Designing an antibody Fv against a glyoxalase from Actinomycetota

Target glyoxalase, whose residues carry no prefix: MTVTHALASLVVTDLARAEDWYAALLGRAPDARPMAGLLEWHLDSGGVQVFTEPDRAGRSGVTLAVDDLDALAATLTAAGVEHGGPTRATSSRLLQLSDPDGNRVVLTGP

Starting Fv, with heavy (H:) and light (L:) chains each numbered sequentially: VH: QVQLQQPGAELVQPGTSVRLSCKASGYTFTSYSMHWVKQRPGQGLEWIGEIFPGYDNANYNEKFKTKATLTVDKSSSTAYMQLSSLTSEDSAVYYCTRDPERGERFQYWGQGTLVTVSA VL: DIQMTQSPASLSASVGETVTITCRASGNIYGSLAWYQQKQGKSPQLLVYNADKLADGVPSRFSGSESGTQYSLKINSLQPEDFGSYYCQHRRSETSTFGSGTKLELK

A model of the two together, with the target as the first chain:
């Protein structure tokens, strides 16, 4: 048995609202809808699941590596996604986001 | 090759129920959702709902929540839609169509079942 | 909720003409839109998915495009087999919506 990849689970209260937010972040509609209440985006080395469970919503987190953080920040601003802009860390920059339910989404890149 | 087989026609009485079938072959039935679409004569397409055979759960267009019930039989790879309390408004062609594993498009369609509700 | 407005409802054209059919979304749908052709008495057939990707076997005279919330299907140099009905379709969250349709008729 071999694990091949991982999917981050982000728990939300409103699937339609979350779909809009994550589509804006990831630049496309979901890649799959495997079951009721579940959306997936598939990335080169893993993915993101978004699903509804009101009692657990807002307690998830994910860190996503990006290749052009300034371009993504501009895209998020144009899409109306609130953010404070990239900040410096020791070896990279970070852009910290909160989705509509308070899940932490951290973008890292040069 | 993916195939979705539906009966060609059903003639039914008002006030009764009918169960339409969609037999799937050529793929893993439990890995993809199955959708149902209504088309009245000379009218457009209306999405009724979808069922996920692997989890036996369904999503419905609100307009059809009390009219349609979606089920599956995994052992025969067959999806079903029951239409209840039939009226002339239910006379239509009903299609099943498969959602792809990746992306949101209806690539595979059944040939449709013409349901005629007549007195 | 996202509403889809398809236009025109009907269109008359001659063989060899170029036509465009549109669907407008009431909000951003990030290219999540498909186009279908339906000839009379037949099941719908997928033409375009993800706004601008041609399905396998679809002639290159068909093309899809996106501008903001407007989605267009363009048919260059109409052929006799292109007459029929056309529908856009969008999937969001746990619902799916078809446009009202465009009937393309020979002039």
């Amino acid at each position: 048995m071999t694990v091949t990849h991982a999917l981050a689970s982000l728990v939300v209260t409103d699937l339609a609202r979350a779909e809009d937010w994550y589509a804006a972040l990831l630049g496309r509609a979901p890649d799959a809808r495997p079951m009721a209440g579940l959306l997936e985006w598939h990335l080169d080395s893993g993915g993101v699941q978004v699903f509804t469970e009101p009692d657990r919503a807002g307690r998830s987190g994910v860190t996503l590596a990006v290749d052009d953080l300034d371009a993504l920040a501009a895209t998020l601003t144009a899409a109306g996604v609130e953010h404070g802009g990239p900040t410096r860390a020791t070896s990279s920059r970070l852009l910290q986001l909160s989705d509509p339910d308070g899940n932490r989404v951290v973008l890292t890149g040069p | 090759q993916v195939q979705l087989q539906q009966p060609g026609a059903e003639l039914v009485q008002p006030g009764t129920s009918v169960r339409l079938s969609c037999k799937a072959s050529g793929y893993t039935f439990t890995s993809y959702s199955m959708h149902w679409v209504k088309q009245r004569p000379g009218q457009g397409l209306e999405w009724i709902g979808e069922i996920f055979p692997g989890y036996d759960n369904a999503n419905y267009n609100e307009k059809f929540k009390t009219k349609a019930t979606l089920t599956v039989d995994k052992s025969s790879s067959t999806a079903y839609m029951q239409l209840s309390s039939l009226t002339s408004e239910d006379s239509a062609v009903y299609y099943c169509t498969r959602d792809p594993e990746r992306g949101e498009r209806f690539q595979y369609w059944g040939q449709g079942t013409l349901v005629t509700v007549s007195a | 909720d996202i509403q889809m407005t398809q236009s025109p409802a009907s269109l008359s054209a001659s063989v060899g003409e170029t036509v465009t059919i549109t669907c407008r979304a009431s909000g951003n749908i990030y290219g999540s839109l498909a186009w279908y052709q339906q000839k009379q008495g037949k099941s719908p057939q997928l033409l375009v998915y993800n706004a601008d990707k041609l399905a396998d076997g679809v002639p290159s005279r068909f093309s899809g495009s996106e501008s903001g919330t407007q989605y267009s299907l363009k048919i260059n140099s109409l052929q006799p087999e292109d007459f029929g009905s056309y529908y856009c379709q969008h999937r969001r969250s746990e619902t799916s919506t078809f446009g009202s349709g465009t009937k393309l008729e020979l002039k």

All structures and outcomes here are computed, so each verdict rests on a prediction rather than a measurement.

1. H:Tyr55Phe + L:Glu94Thr gives weaker predicted binding than the starting design, which remains the baseline. H:Tyr55 in CDR-H2 rests against Met35, while L:Glu94 in CDR-L3 contacts Leu15 and hydrogen-bonds to the Gly37 backbone. The variant cannot be placed reliably on the target. Threonine may be too short to reach Gly37, though the missing tyrosine hydroxyl could also matter.

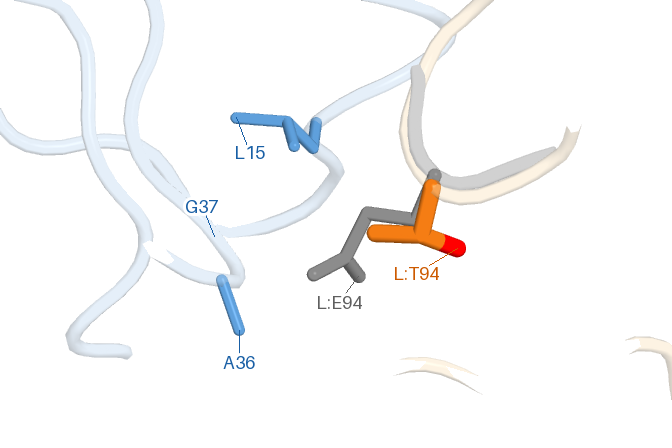
L:Glu94Thr beside Leu15, Ala36 and Gly37, with the old side chain gray, the new one orange and target residues blue. Here and below, any dashes link polar atoms that lie close in one sampled model; a bond that most other predictions lack is treated as absent in the text.

2. H:Arg102Asp + L:Gly31Ser leaves predicted binding about the same, and neither mutation is kept. H:Arg102 in CDR-H3 only grazes Asp31 and His42, and the aspartate finds no lasting partner. Position L:31 in CDR-L1 has none with either residue, although neighboring L:Tyr30 gains contact with Gly27. Both positions appear peripheral in this setting.

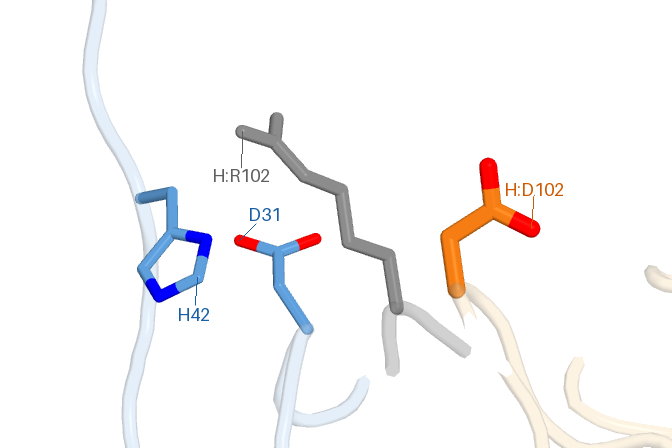
H:Arg102Asp with target residues Asp31 and His42.

3. With H:Asn57Met + L:Ser93Ile, predicted binding is much weaker, so the baseline stands. H:Asn57 in CDR-H2 merely brushes Met35 and Ala36. L:Ser93 in CDR-L3 is closely engaged: it sits against Ala16, hydrogen-bonds to that residue's backbone, and uses its own backbone to bond with Glu19 and Arg33. No dependable pose emerges, plausibly because branched isoleucine crowds this spot.

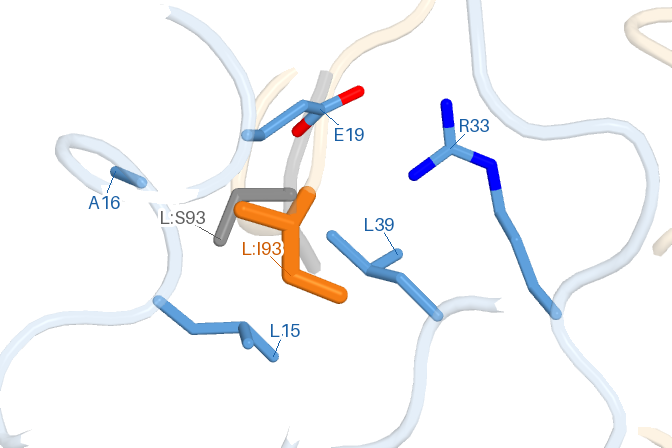
L:Ser93Ile among Leu15, Ala16, Glu19, Arg33 and Leu39.

4. H:Pro100Ile + L:Ser93Ala strengthens predicted binding and becomes the baseline. L:Ala93 gives up the hydroxyl bond but keeps the backbone bonds to Glu19 and Arg33, and now touches Leu15 as well as Ala16. A methyl group seems to suit these nonpolar neighbors. Position H:100 makes no steady contact either way, yet removing proline may reshape CDR-H3, where H:Gly103 loses its backbone bond to Asp31. Either mutation could account for the gain.

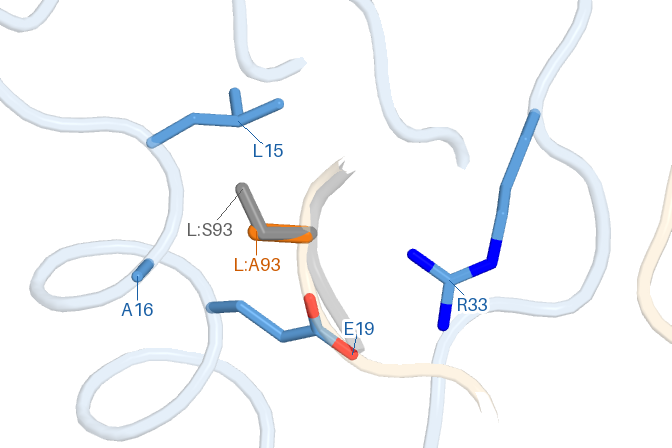
L:Ser93Ala beside Leu15, Ala16, Glu19 and Arg33.

5. H:Asn57Asp + H:Arg102Asp makes predicted binding stronger, and both are carried forward. Position H:57 still just skims Ala36. Where H:Arg102 grazes Ala32 and Arg33, H:Asp102 hydrogen-bonds to Arg33 through its backbone, and H:Glu101 gains a backbone-to-backbone bond with the same residue. Removing a positive charge may let the loop settle near Arg33. Since H:Arg102Asp brings no gain in variant 2, any benefit seems to depend on the surrounding sequence.

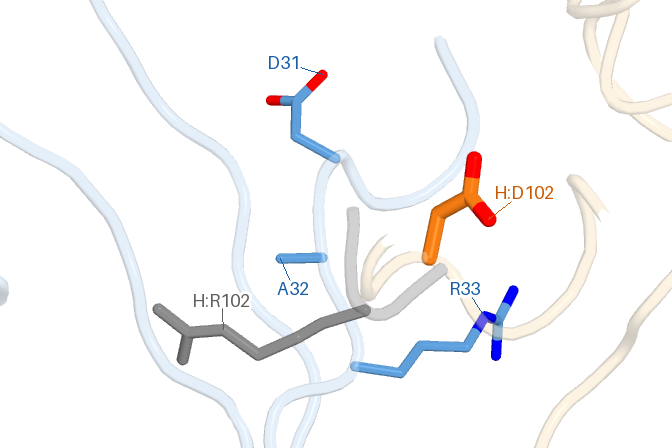
H:Arg102Asp near Asp31, Ala32 and Arg33, with the old binder laid onto the new pose.

6. For H:Glu101Tyr + L:Arg91Tyr, predicted binding is far weaker, and the pair is dropped. In the baseline, H:Glu101 lies against Ala32 and bonds to the Arg33 backbone. L:Arg91 in CDR-L3 lies against Arg33 despite their like charges and also bonds to it through its backbone. The variant has no trustworthy pose; two aromatic rings may be too bulky around Arg33.

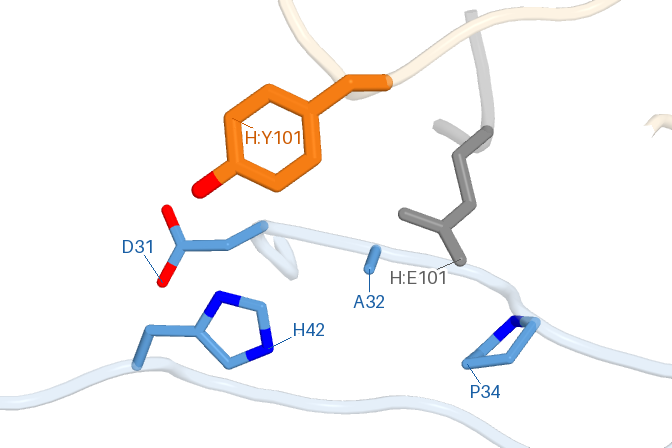
H:Glu101Tyr near Asp31, Ala32, Pro34 and His42, with the variant laid onto the baseline's pose.

7. H:Gly103Asp + L:Arg91Lys weakens predicted binding and is not kept. L:Lys91 preserves the packing and backbone bond with Arg33. In CDR-H3, however, position H:103 shifts its light contact from Arg33 to Asp31, and H:Glu101 and H:Asp102 both lose their bonds to Arg33. Repulsion between the new aspartate and Asp31 could be displacing the loop, though the lysine may contribute.

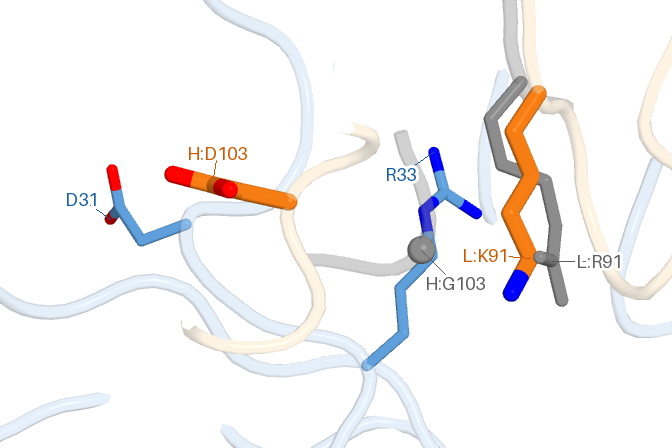
L:Arg91Lys and H:Gly103Asp with Asp31 and Arg33.

8. L:Tyr30Asp + L:Ser32Gly yields much weaker predicted binding, leaving the baseline in place. In CDR-L1, L:Tyr30 covers Ala23, Ala24 and Arg28, where a target helix gives way to a loop, while L:Ser32 scarcely reaches Ala29. The variant's placement is uncertain. A short, charged aspartate is probably a poor substitute for a ring lying over two alanines, and glycine may loosen the loop.

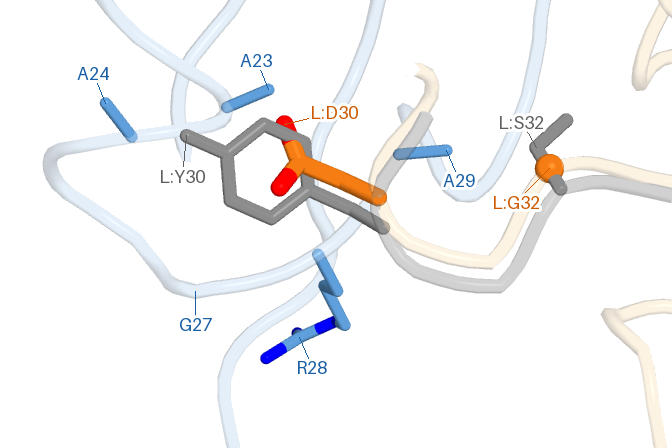
L:Tyr30Asp and L:Ser32Gly beside Ala23, Ala24, Gly27, Arg28 and Ala29.

9. With H:Phe52Leu + L:Arg91Asp, predicted binding is far weaker, and both are discarded. H:Phe52 in CDR-H2 spans Pro34, Met35 and Ala36, a nonpolar stretch that leucine may cover less fully. Aspartate at L:91 complements Arg33 in charge but lacks arginine's long packing surface. Without a reliable pose or separate variants, the two effects cannot be untangled.

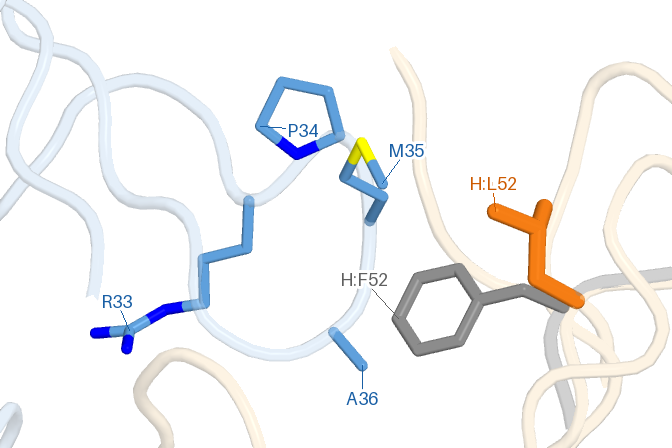
H:Phe52Leu near Arg33, Pro34, Met35 and Ala36, with the variant laid onto the baseline's pose.

10. H:Ser33Ala + H:Gly54Ala gives stronger predicted binding and is the new baseline. Neither position, in CDR-H1 and CDR-H2 respectively, holds a steady target contact before or after. Elsewhere H:Glu101 gains packing against Pro34, while L:Arg91 loses its backbone bond to Arg33 and L:Ala93 its contact with Leu15. These contacts do not explain the gain; an effect on loop shape is possible.

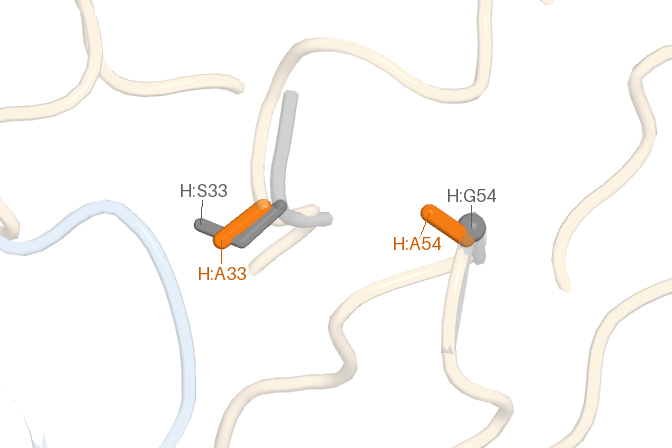
H:Ser33Ala and H:Gly54Ala, with no target residue close enough to draw.

11. H:Gly103Asn + L:Ala93Val makes predicted binding much weaker, so the baseline holds. L:Val93 keeps its backbone bonds and adds Leu15, and L:Arg91 regains its bond to Arg33. H:Asn103 brushes Pro30, Asp31 and Ala32 instead of Arg33, while H:Glu101 and H:Asp102 lose their bonds to Arg33. As in variant 7, a disturbed CDR-H3 is a plausible cost.

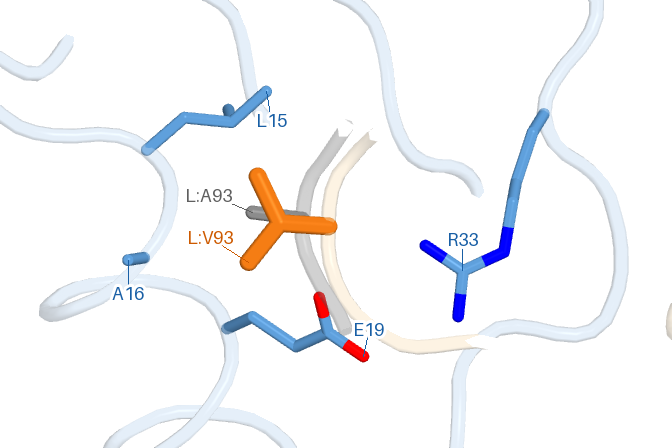
L:Ala93Val with Leu15, Ala16, Glu19 and Arg33.

12. For L:Ser32Gly + L:Ala93Asp, predicted binding is weaker, and neither is retained. Position L:32 still grazes Ala29. L:Asp93 holds on to Ala16 and Glu19 but loses its backbone bond to Arg33, and H:Glu101 leaves Pro34. New backbone bonds from L:Tyr30 to Ala29 and from L:Arg91 to Arg33 apparently do not compensate. A carboxylate so near Glu19 may be unfavorable.

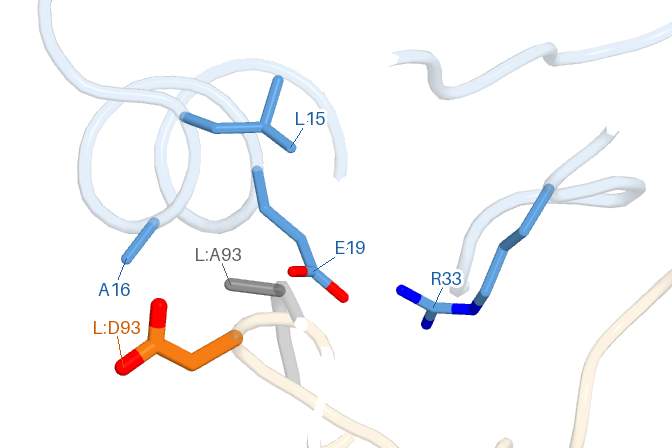
L:Ala93Asp beside Leu15, Ala16, Glu19 and Arg33.

13. L:Ile29Val + L:Ala93Val weakens predicted binding and is set aside. Position L:29 in CDR-L1 skims Ala29 with either side chain. L:Val93 retains alanine's contacts and adds Leu15, so the contacts offer no clear explanation. Valine appears here and in variant 11, which suggests that branching fits poorly at L:93, although neither variant isolates it.

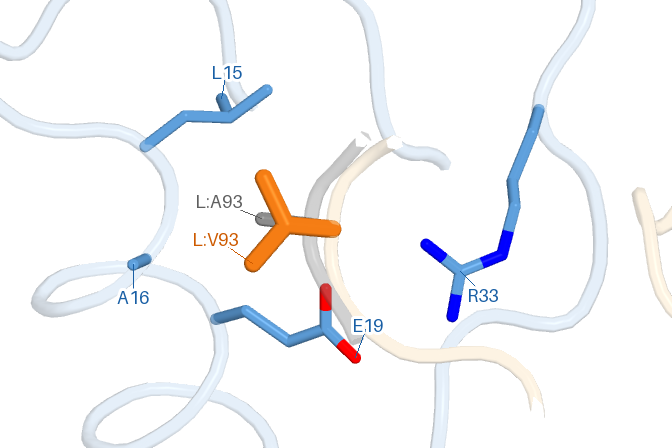
L:Ala93Val among Leu15, Ala16, Glu19 and Arg33.

14. With L:Arg91Tyr + L:Ala93Ile, predicted binding is far weaker, and the baseline is unchanged. The original pair holds CDR-L3 against Ala16, Glu19 and Arg33, whereas the variant finds no convincing pose. Each mutation also features in an earlier large loss (variants 6 and 3), consistent with little room for rings or branches here.

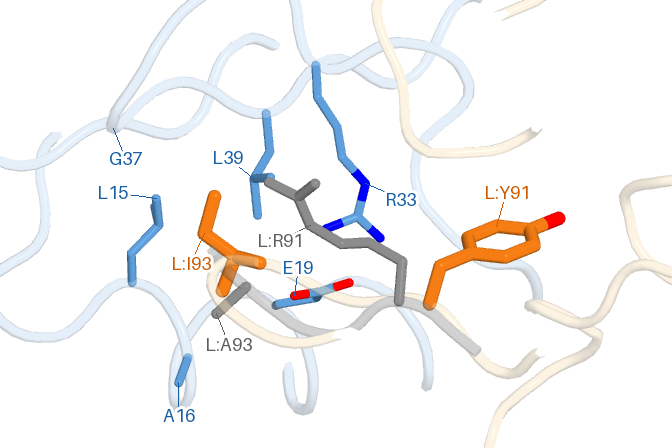
L:Ala93Ile and L:Arg91Tyr with Leu15, Ala16, Glu19, Arg33, Gly37 and Leu39.

15. H:Glu101Asp + H:Gly103Leu leaves predicted binding essentially unchanged and is not adopted. The shorter H:Asp101 loses Arg33 and Pro34, and H:Asp102 and L:Ala93 lose their backbone bonds to Arg33. In exchange, H:Leu103 lies against Pro30, Asp31 and Ala32, L:Ala93 reaches Leu15, and salt bridges join H:Glu50 to Arg33 and L:Arg91 to Glu19. The new interactions seem to offset the lost ones.

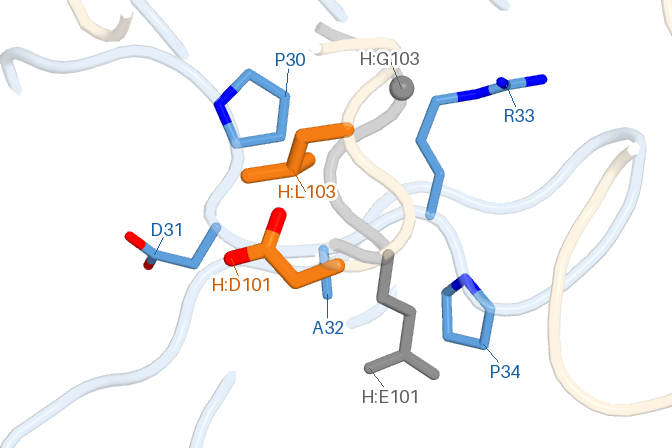
H:Gly103Leu and H:Glu101Asp along the target loop from Pro30 to Pro34.

16. H:Asp102Pro + H:Gly103Asp gives weaker predicted binding and is not kept. H:Pro102 rests on Asp31 in place of bonding to Arg33, and H:Asp103 grazes Pro30 and Asp31. H:Glu101 loses both its Arg33 bond and its Pro34 packing, though L:Arg91 recovers its backbone bond. Proline's rigidity and an acid beside Asp31 could each unsettle the loop.

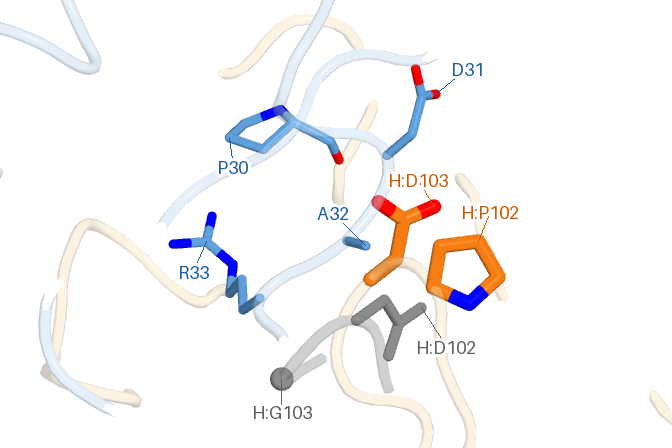
H:Asp102Pro and H:Gly103Asp beside Pro30, Asp31, Ala32 and Arg33.

The best design overall is variant 10, carrying H:Ser33Ala + H:Gly54Ala + H:Asn57Asp + H:Pro100Ile + H:Arg102Asp + L:Ser93Ala. Its predicted binding is much stronger than the starting design's, and its interface is modelled with moderate confidence.

Final Fv: VH: QVQLQQPGAELVQPGTSVRLSCKASGYTFTSYAMHWVKQRPGQGLEWIGEIFPAYDDANYNEKFKTKATLTVDKSSSTAYMQLSSLTSEDSAVYYCTRDIEDGERFQYWGQGTLVTVSA VL: DIQMTQSPASLSASVGETVTITCRASGNIYGSLAWYQQKQGKSPQLLVYNADKLADGVPSRFSGSESGTQYSLKINSLQPEDFGSYYCQHRRAETSTFGSGTKLELK

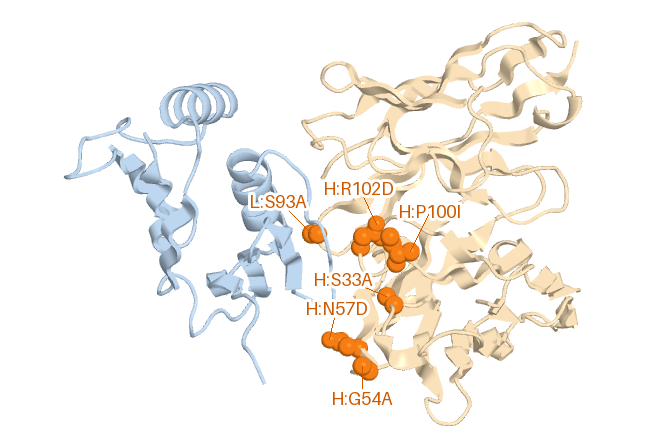
The final complex, with the target pale blue, the binder pale orange and side chains that differ from the start as orange spheres.

The predictions favor a binder that grips the loop around Arg33 together with the nearby helix. Aromatic side chains cover the nonpolar patches: H:Phe52 and H:Tyr55 along Pro34 to Ala36, and L:Tyr30 over Ala23 and Ala24. CDR-L3 does best with a long L:Arg91 against Arg33, L:Arg92 in a salt bridge with Asp20, a small alanine at L:93 whose backbone reaches Glu19 and Arg33, and L:Glu94 bonding to Gly37. In CDR-H3, the favored arrangement has H:Glu101 and H:Asp102 bonding to Arg33 through their backbones, followed by glycine; leucine at H:103 is tolerated alongside H:Asp101. Alanines at H:33 and H:54 help as a pair without steady target contact.

The predictions disfavor branched or acidic residues at L:93, aspartate or asparagine at H:103, and replacing L:Arg91 or the contacting aromatics. Because every variant changes two positions, these preferences are inferred from pairs rather than established for single residues.